User: An aspartate on a strand of the target sits beside lysines from my minibinder. The target is YceD, the large ribosomal RNA subunit accumulation protein of Vibrionaceae.

Target sequence: MQKVKIPRTVDPIKAAQKRLDYDGIIQVDLFKRLEETVGGVKCDADVSLSFGFDEQRLVVISGKASIEVDLQCQRCNEVFPHRCDVDFTYTPNLGKKSEDAPESYDLVDRNEYGEVDLIQLVEDEFIIGLPQVAMHDQSDCRVDSDNMVFGDIPDEVPEDKPNPFDVLKSLKR

Starting binder: KFKELFMKLIKAVKPIKDIVNSEDFQELIQILTEVKNSKGRGSKKKLLIKLKEFILKIFIKEKQQ

Predicted complex (target, then binder):
């Protein structure tokens, strides 16, 4: 089955009227912001999007996406692959009515042409879907046995280097 | 939903304050101020994404040292 490239923008109202479905890809080189938050983006994203209306006649953009990235383990500093899977439901921000949309919907702004940027929408969801603290499985982590002494920390003293915040109590410790 | 993400990100800020330089700390304060002052559901989500991007970039910088 051939994969379709997801368009950058779409008129969400017209897409919902046509009940469009996309099942395709977003090329990896379009994810500039995601690239800066991970150790590398490994592949094009697989993306499924559906457009329609809900029972309140709100435009709904429903989607799922997946991508593989490299993360840097916070424990051992090794780079490891991570699969990011996200699902989302958006409604375009059409003014005051959109603020009353179900809380499970996210709002997305339209540009000056009334279109939604689908690339940015999917990239935002991947960034939210990333773990805040990256660690790979303990069984795969080299620090457990190779670099750790009894007690889990190589140095007994946290640092000989001064923390730049130790001089200032304004950091509210 | 958004409150849960915000709380997770605030917990991640704790260790960052011990390792960031003054420029990164000023940027963190600016982002948090914008989140506090934001209105509307769409604007809050965009600011939380900005905060998460900042936190993730800081962790990458810290590990490269």
């Amino acid at each position: 089955m051939q994969k379709v490239k997801i368009p950058r923008t779409v008129d969400p109202i017209k897409a919902a009227q046509k009940r469009l479905d996309y099942d395709g890809i977003i090329q990896v080189d379009l994810f500039k912001r995601l690239e800066e938050t991970v150790g590398g983006v490994k592949c094009d994203a697989d993306v499924s999007l559906s457009f329609g209306f809900d029972e309140q006649r709100l435009v709904v953009i429903s989607g799922k996406a997946s991508i593989e990235v490299d993360l840097q383990c916070q424990r051992c500093n090794e780079v490891f692959p991570h699969r990011c899977d996200v699902d989302f439901t958006y409604t375009p921000n059409l003014g005051k009515k959109s603020e009353d949309a179900p809380e499970s919907y996210d709002l997305v702004d339209r540009n000056e042409y009334g279109e939604v940027d689908l690339i940015q929408l999917v990239e935002d969801e991947f960034i939210i879907g990333l773990p805040q603290v990256a660690m790979h499985d303990q069984s795969d982590c080299r620090v457990d046995s190779d670099n750790m002494v009894f007690g889990d920390i190589p140095d007994e003293v946290p640092e000989d280097k001064p923390n730049p915040f130790d001089v200032l109590k304004s950091l509210k410790r | 939903k958004f409150k849960e993400l915000f709380m997770k990100l605030i917990k991640a800020v704790k260790p960052i304050k011990d390792i960031v330089n003054s420029e990164d700390f000023q940027e963190l304060i600016q982002i948090l101020t914008e989140v506090k002052n934001s209105k509307g559901r769409g604007s809050k989500k965009k600011l939380l994404i900005k905060l998460k991007e900042f936190i993730l970039k800081i962790f990458i910088k810290e590990k490269q040292q």

How do they fit together?

Advisor: The structures and binding effects here are all computed, and none is measured. That aspartate is the target's D106, which forms salt bridges with binder K1 and K45. Most starting contacts come from the binder's third helix, which runs from the target's E99–Y105 stretch, past I127 and I128, to Q72 and N77.

User: What does G42->A do in that third helix?

Advisor: It is predicted to improve binding, and this variant becomes the working design. Glycine only grazes the target's L107, whereas alanine rests against it. The added methyl probably fills a small hydrophobic gap, and alanine also suits a helix better.

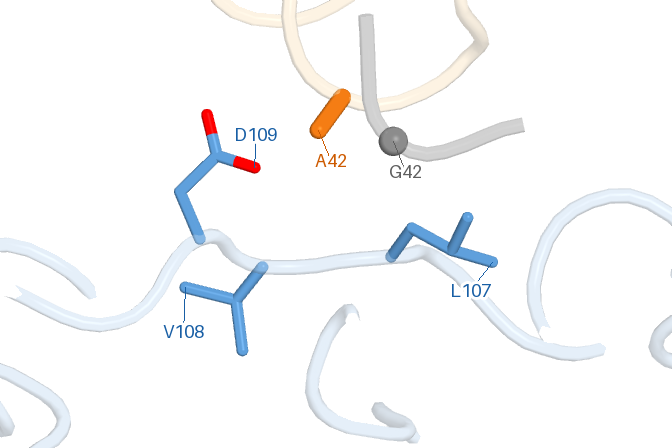
G42->A near target L107, V108 and D109, with the old side chain gray, the new one orange and target residues blue. Each close-up shows one of several predicted models, with close polar atoms joined by dashes; the text goes by what most predictions agree on, which may be fewer bonds.

User: And K45->H with K63->Q, in the same helix?

Advisor: The modelled interface deteriorates sharply, so both are dropped. Binder K45 had bridged to target D106 and E125 and hydrogen-bonded to Y90, while K63 bonded to target N77. Shorter, mostly neutral histidine plausibly cannot serve that acidic patch, but the variant cannot be placed reliably and neither mutation is isolated.

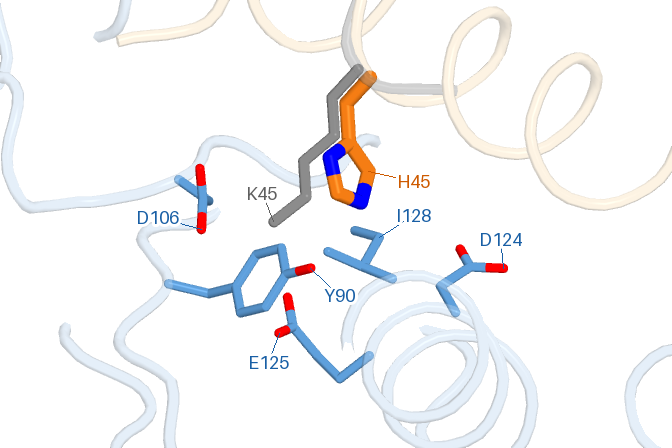
K45->H laid onto the earlier pose, near target Y90, D106 and E125.

User: What about K14->Q in the first helix?

Advisor: Predicted binding is about the same, and the working design stands. The lysine has no stable partner, and glutamine merely brushes target D152, P154 and F165. Binder K1 loses its salt bridge without evident cost.

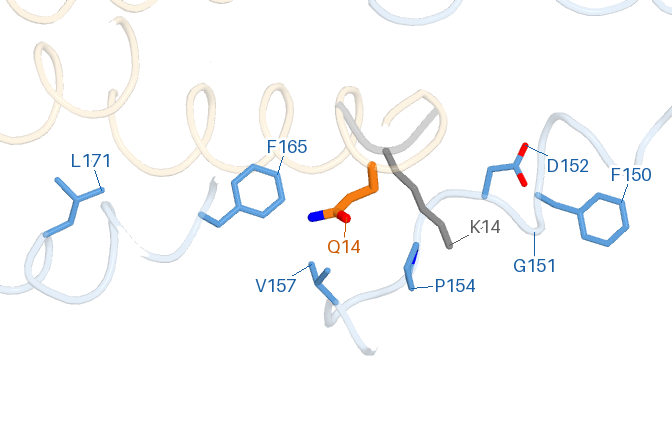
K14->Q near target D152, P154 and F165.

User: Suppose I combine K17->A, L32->F and F59->Y, one in each helix?

Advisor: The modelled interface holds level, so none is kept. Binder position 17 stays unengaged, F32 settles against target L168, and Y59 meets target Q74 and V133. The old residues made glancing contacts at most, yet the closer fit brings no net gain.

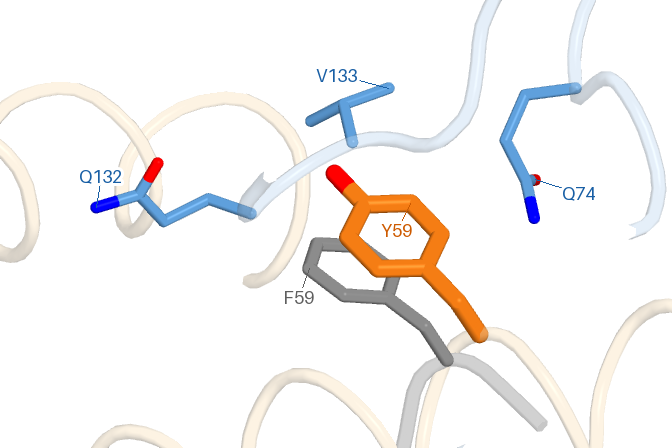
F59->Y near target Q74, Q132 and V133.

User: How about I49->V, K63->M and Q64->N, along the third helix?

Advisor: This variant is more likely to bind, by the model, and becomes the working design. Binder V49 keeps target D124 and I128 and adds I127. M63 gives up the hydrogen bond to target N77 but lies along Q72, C73, Q74 and N77, while N64 just reaches Q72. Nonpolar fit may matter more than charge at 63, though the credit belongs to the group.

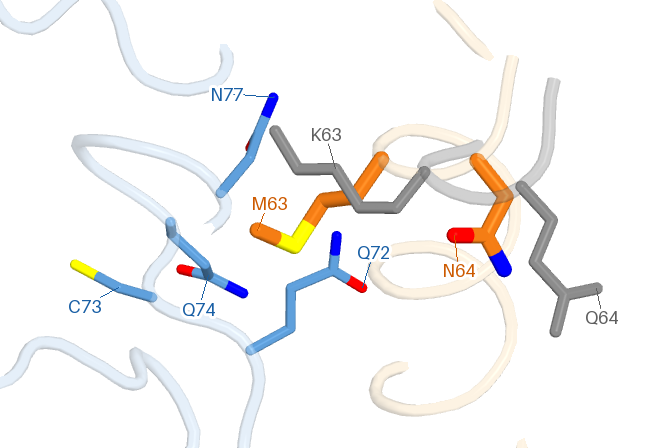
K63->M and Q64->N near target Q72, C73, Q74 and N77.

User: What happens with R41->K, near the start of that helix?

Advisor: It is predicted to impair binding, so arginine stays. Binder R41 hydrogen-bonds to the backbone of target E99, A101, P102 and Y105. Lysine adds E103 but loses E99 and A101. Since the charge is unchanged, arginine's longer reach and broad, hydrogen-donating guanidinium group probably make the difference.

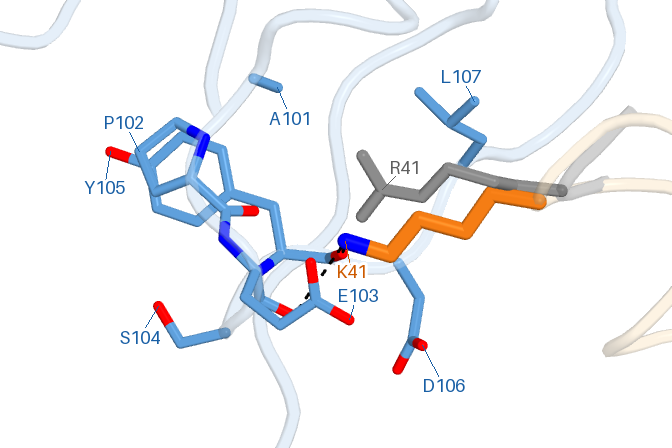
R41->K near target A101, P102, E103 and Y105.

User: And R41->K together with K8->Q in the first helix?

Advisor: The modelled interface deteriorates again, and neither is kept. Binder Q8 still bonds to target Q132, as K8 did through its backbone. K41 bonds only to target E103 and Y105, so the missing arginine is the likely cause.

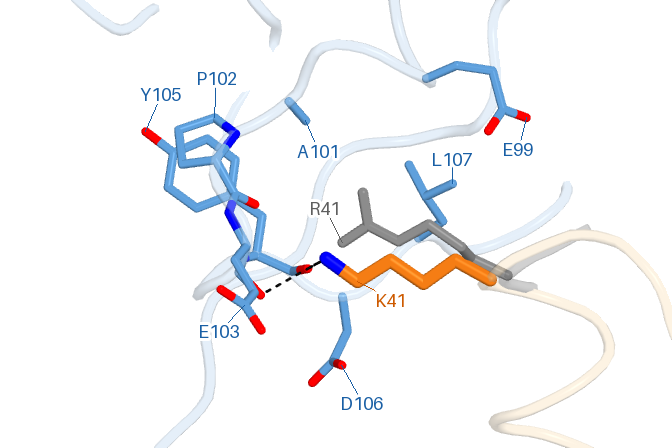
R41->K near target E99, A101, P102, E103 and Y105.

User: What of I19->R in the binder's loop, with K36->R in its second helix?

Advisor: The pair is predicted to improve binding and is carried forward. Binder R36 lies against target F165 and L168, where lysine met V167 and L171. Position 19, previously free, skims target R173. The pose also shifts, bringing binder F6 and M7 onto target P164 and binder I10 onto V167. That reseating on a hydrophobic stretch may explain more than either side chain.

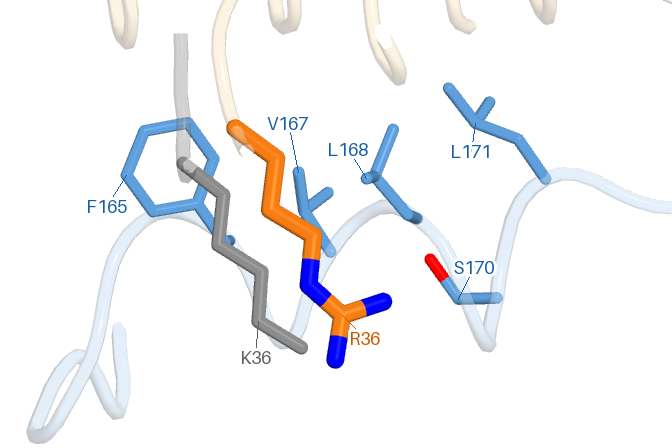
K36->R near target F165, V167, L168 and L171.

User: How do P15->Y in the first helix and E53->A in the third fare?

Advisor: The modelled interface improves, and both join the working design. Proline hardly reached target D152, whereas tyrosine leans on target F150 and hydrogen-bonds to its backbone. A53 forfeits the salt bridge to target R33. The new aromatic contact, and perhaps a steadier helix without proline, seem to outweigh that loss, but the mutations are not separated.

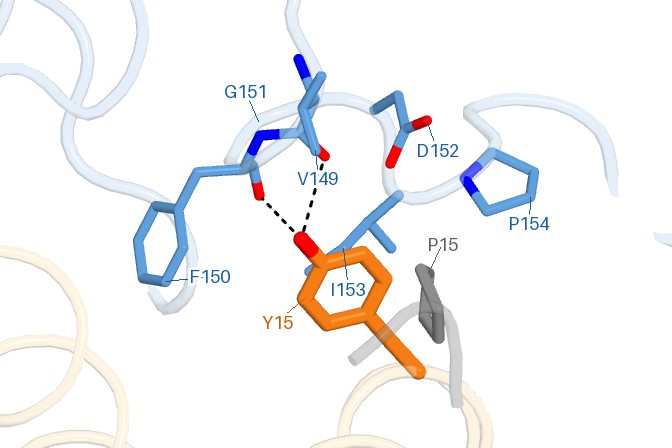
P15->Y near target F150, G151 and D152.

User: And L5->M with K11->G, both in the first helix?

Advisor: There is no real change in predicted binding, and neither is adopted. Methionine covers target I128 as leucine did. Glycine loses lysine's contact with target I153 and its bond to the P154 backbone, which suggests these contribute little.

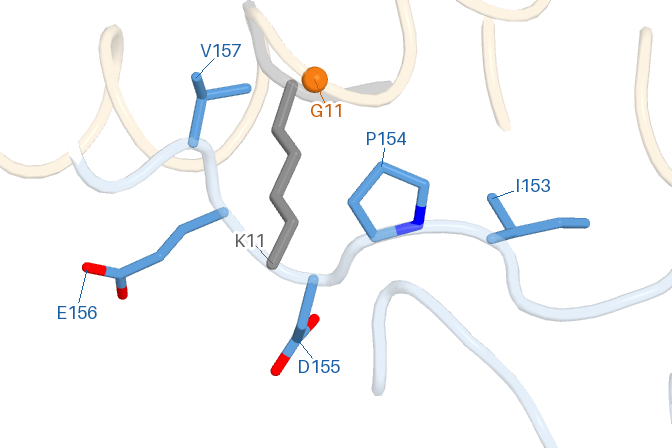
K11->G near target I153 and P154.

User: What about F25->Q in the second helix, plus K52->W and K57->R in the third?

Advisor: This variant is less likely to bind, by the model, and is set aside. Binder K52 bonds to the backbone of target I127, I128 and L130, where a helix ends and carbonyls can welcome a positive charge. Tryptophan keeps only the I127 bond. R57 also loses the salt bridge to target E36, and Q25 loses contact with target R173, so the blame may be shared.

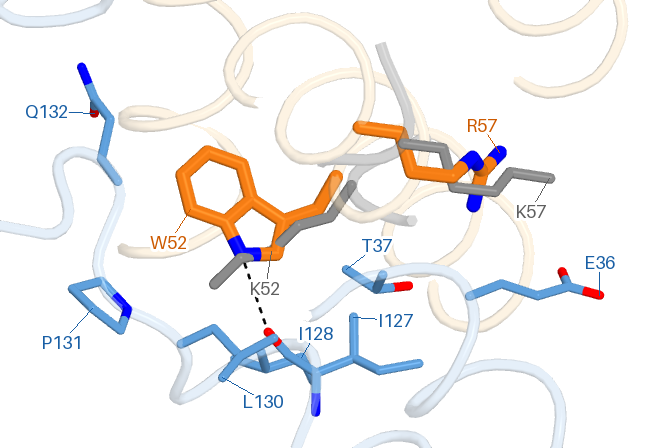
K52->W and K57->R near target E36, I127, I128 and L130.

User: Then L32->F, K52->R and L56->I, across those same helices?

Advisor: Together they are predicted to impair binding, so the working design stays. Binder R52 trades the bond to target I127 for one to Q132. I56 loses Q132, and nearby binder I60 leaves target T37 and V38, although F32 gains target V167. Lysine may fit that helix end best, or branched isoleucine may disturb its neighbors.

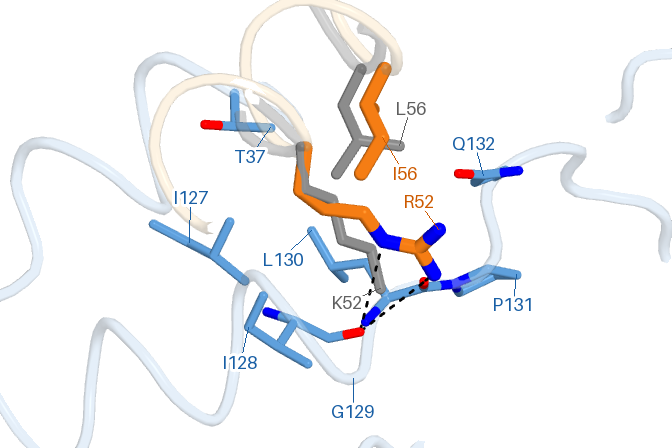
K52->R and L56->I near target T37, I127, L130 and Q132.

User: What do S43->K and F59->M do in the third helix?

Advisor: They leave the modelled interface about as good as before and are not retained. Binder position 43 only grazes target D109 either way. M59 keeps target F150 but loses I153, so an aromatic ring seems optional there.

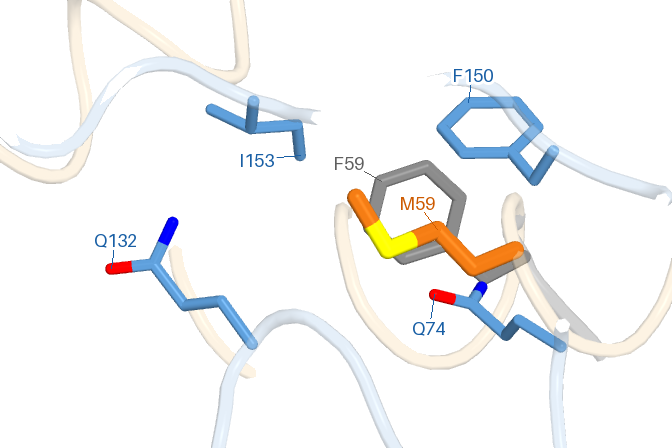
F59->M near target F150 and I153.

User: How about L5->M in the first helix, with R41->I and V49->E in the third?

Advisor: The variant is far less likely to bind, by the model, and is discarded. The pose changes, with binder M5 and E49 losing steady contact. I41 touches target E103 and Y105, but its side chain cannot hydrogen-bond. Glutamate at 49 would put a negative charge beside target D124 and the nonpolar I127 and I128. Since L5->M was tolerated earlier, the other mutations are the likelier causes.

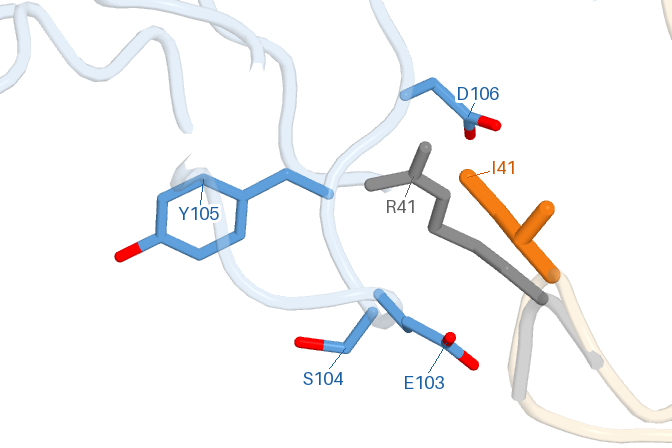
R41->I near target E103 and Y105, with the old binder laid onto the new pose.

User: And K1->N at the binder's tip, R36->M in the second helix and I60->L in the third?

Advisor: Predicted binding is essentially unchanged, so nothing carries over. N1 loses the salt bridge to target D106, and L60 keeps target V38 but not T37. M36 meets target F165 and L168 just as arginine did, suggesting that length matters more than charge there.

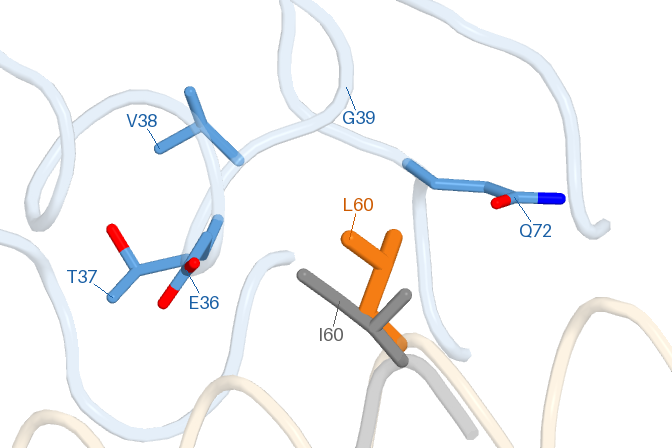
I60->L near target T37 and V38.

User: What about K11->P, L32->I and I60->L, one per helix?

Advisor: The modelled interface neither gains nor loses appreciably, and the working design remains. Binder P11 touches target P154 and P158 without lysine's hydrogen bond. I32 retains target L168, and L60 again holds only V38. These positions appear fairly tolerant.

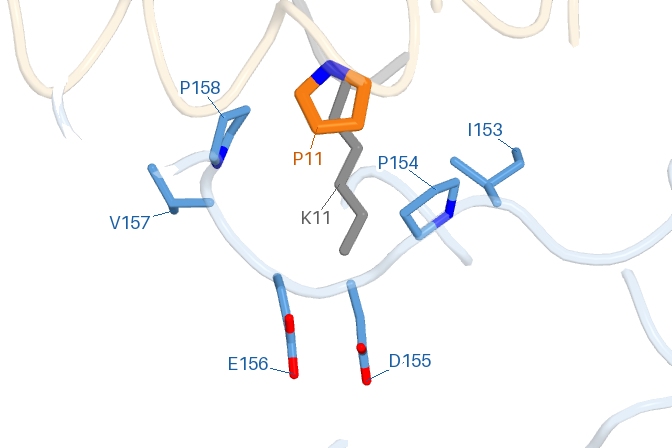
K11->P near target I153, P154 and P158.

User: Which design comes out best overall?

Advisor: The one carrying P15->Y, I19->R, K36->R, G42->A, I49->V, E53->A, K63->M and Q64->N. It is predicted to bind far better than the start, with a confidently modelled interface.

Final binder: KFKELFMKLIKAVKYIKDRVNSEDFQELIQILTEVRNSKGRASKKKLLVKLKAFILKIFIKEMNQ

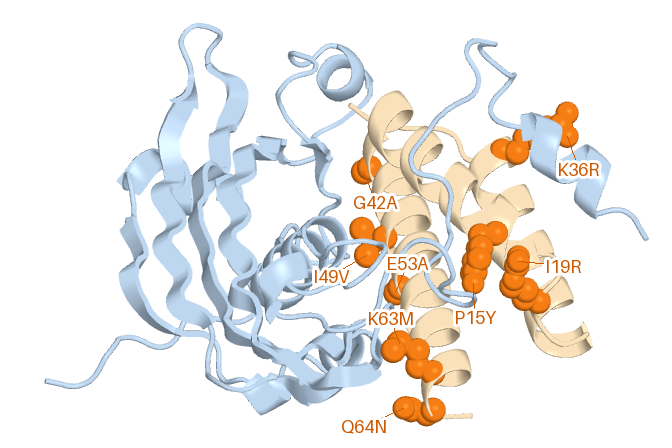
The final complex, with the target pale blue, the binder pale orange and side chains that differ from the start as orange spheres.

User: So what does this target want from a binder?

Advisor: The predictions favor well-placed positive side chains on the third helix. The clearest is arginine at binder 41, reaching the backbone of the target's E99–Y105 stretch. Lysine at 45 for target D106 and E125, and lysine at 52 for the backbone of target I127, I128 and L130, also look important, though both changed only alongside other mutations.

Around these, they favor nonpolar contact: alanine at binder 42 against target L107, valine at 49 against I127 and I128, leucine at 56 against T37 and L130, and methionine at 63 along Q72–N77. The other helices contribute tyrosine at binder 15 for target F150, and hydrophobic or long side chains at 6, 7, 10, 32 and 36 for target P164–L168. Binder positions 1, 11, 14, 43, 59 and 60 tolerate the substitutions tried.

The predictions argue against replacing R41, even with lysine, and less directly against histidine at 45, an acid at 49, or a bulkier side chain at 52.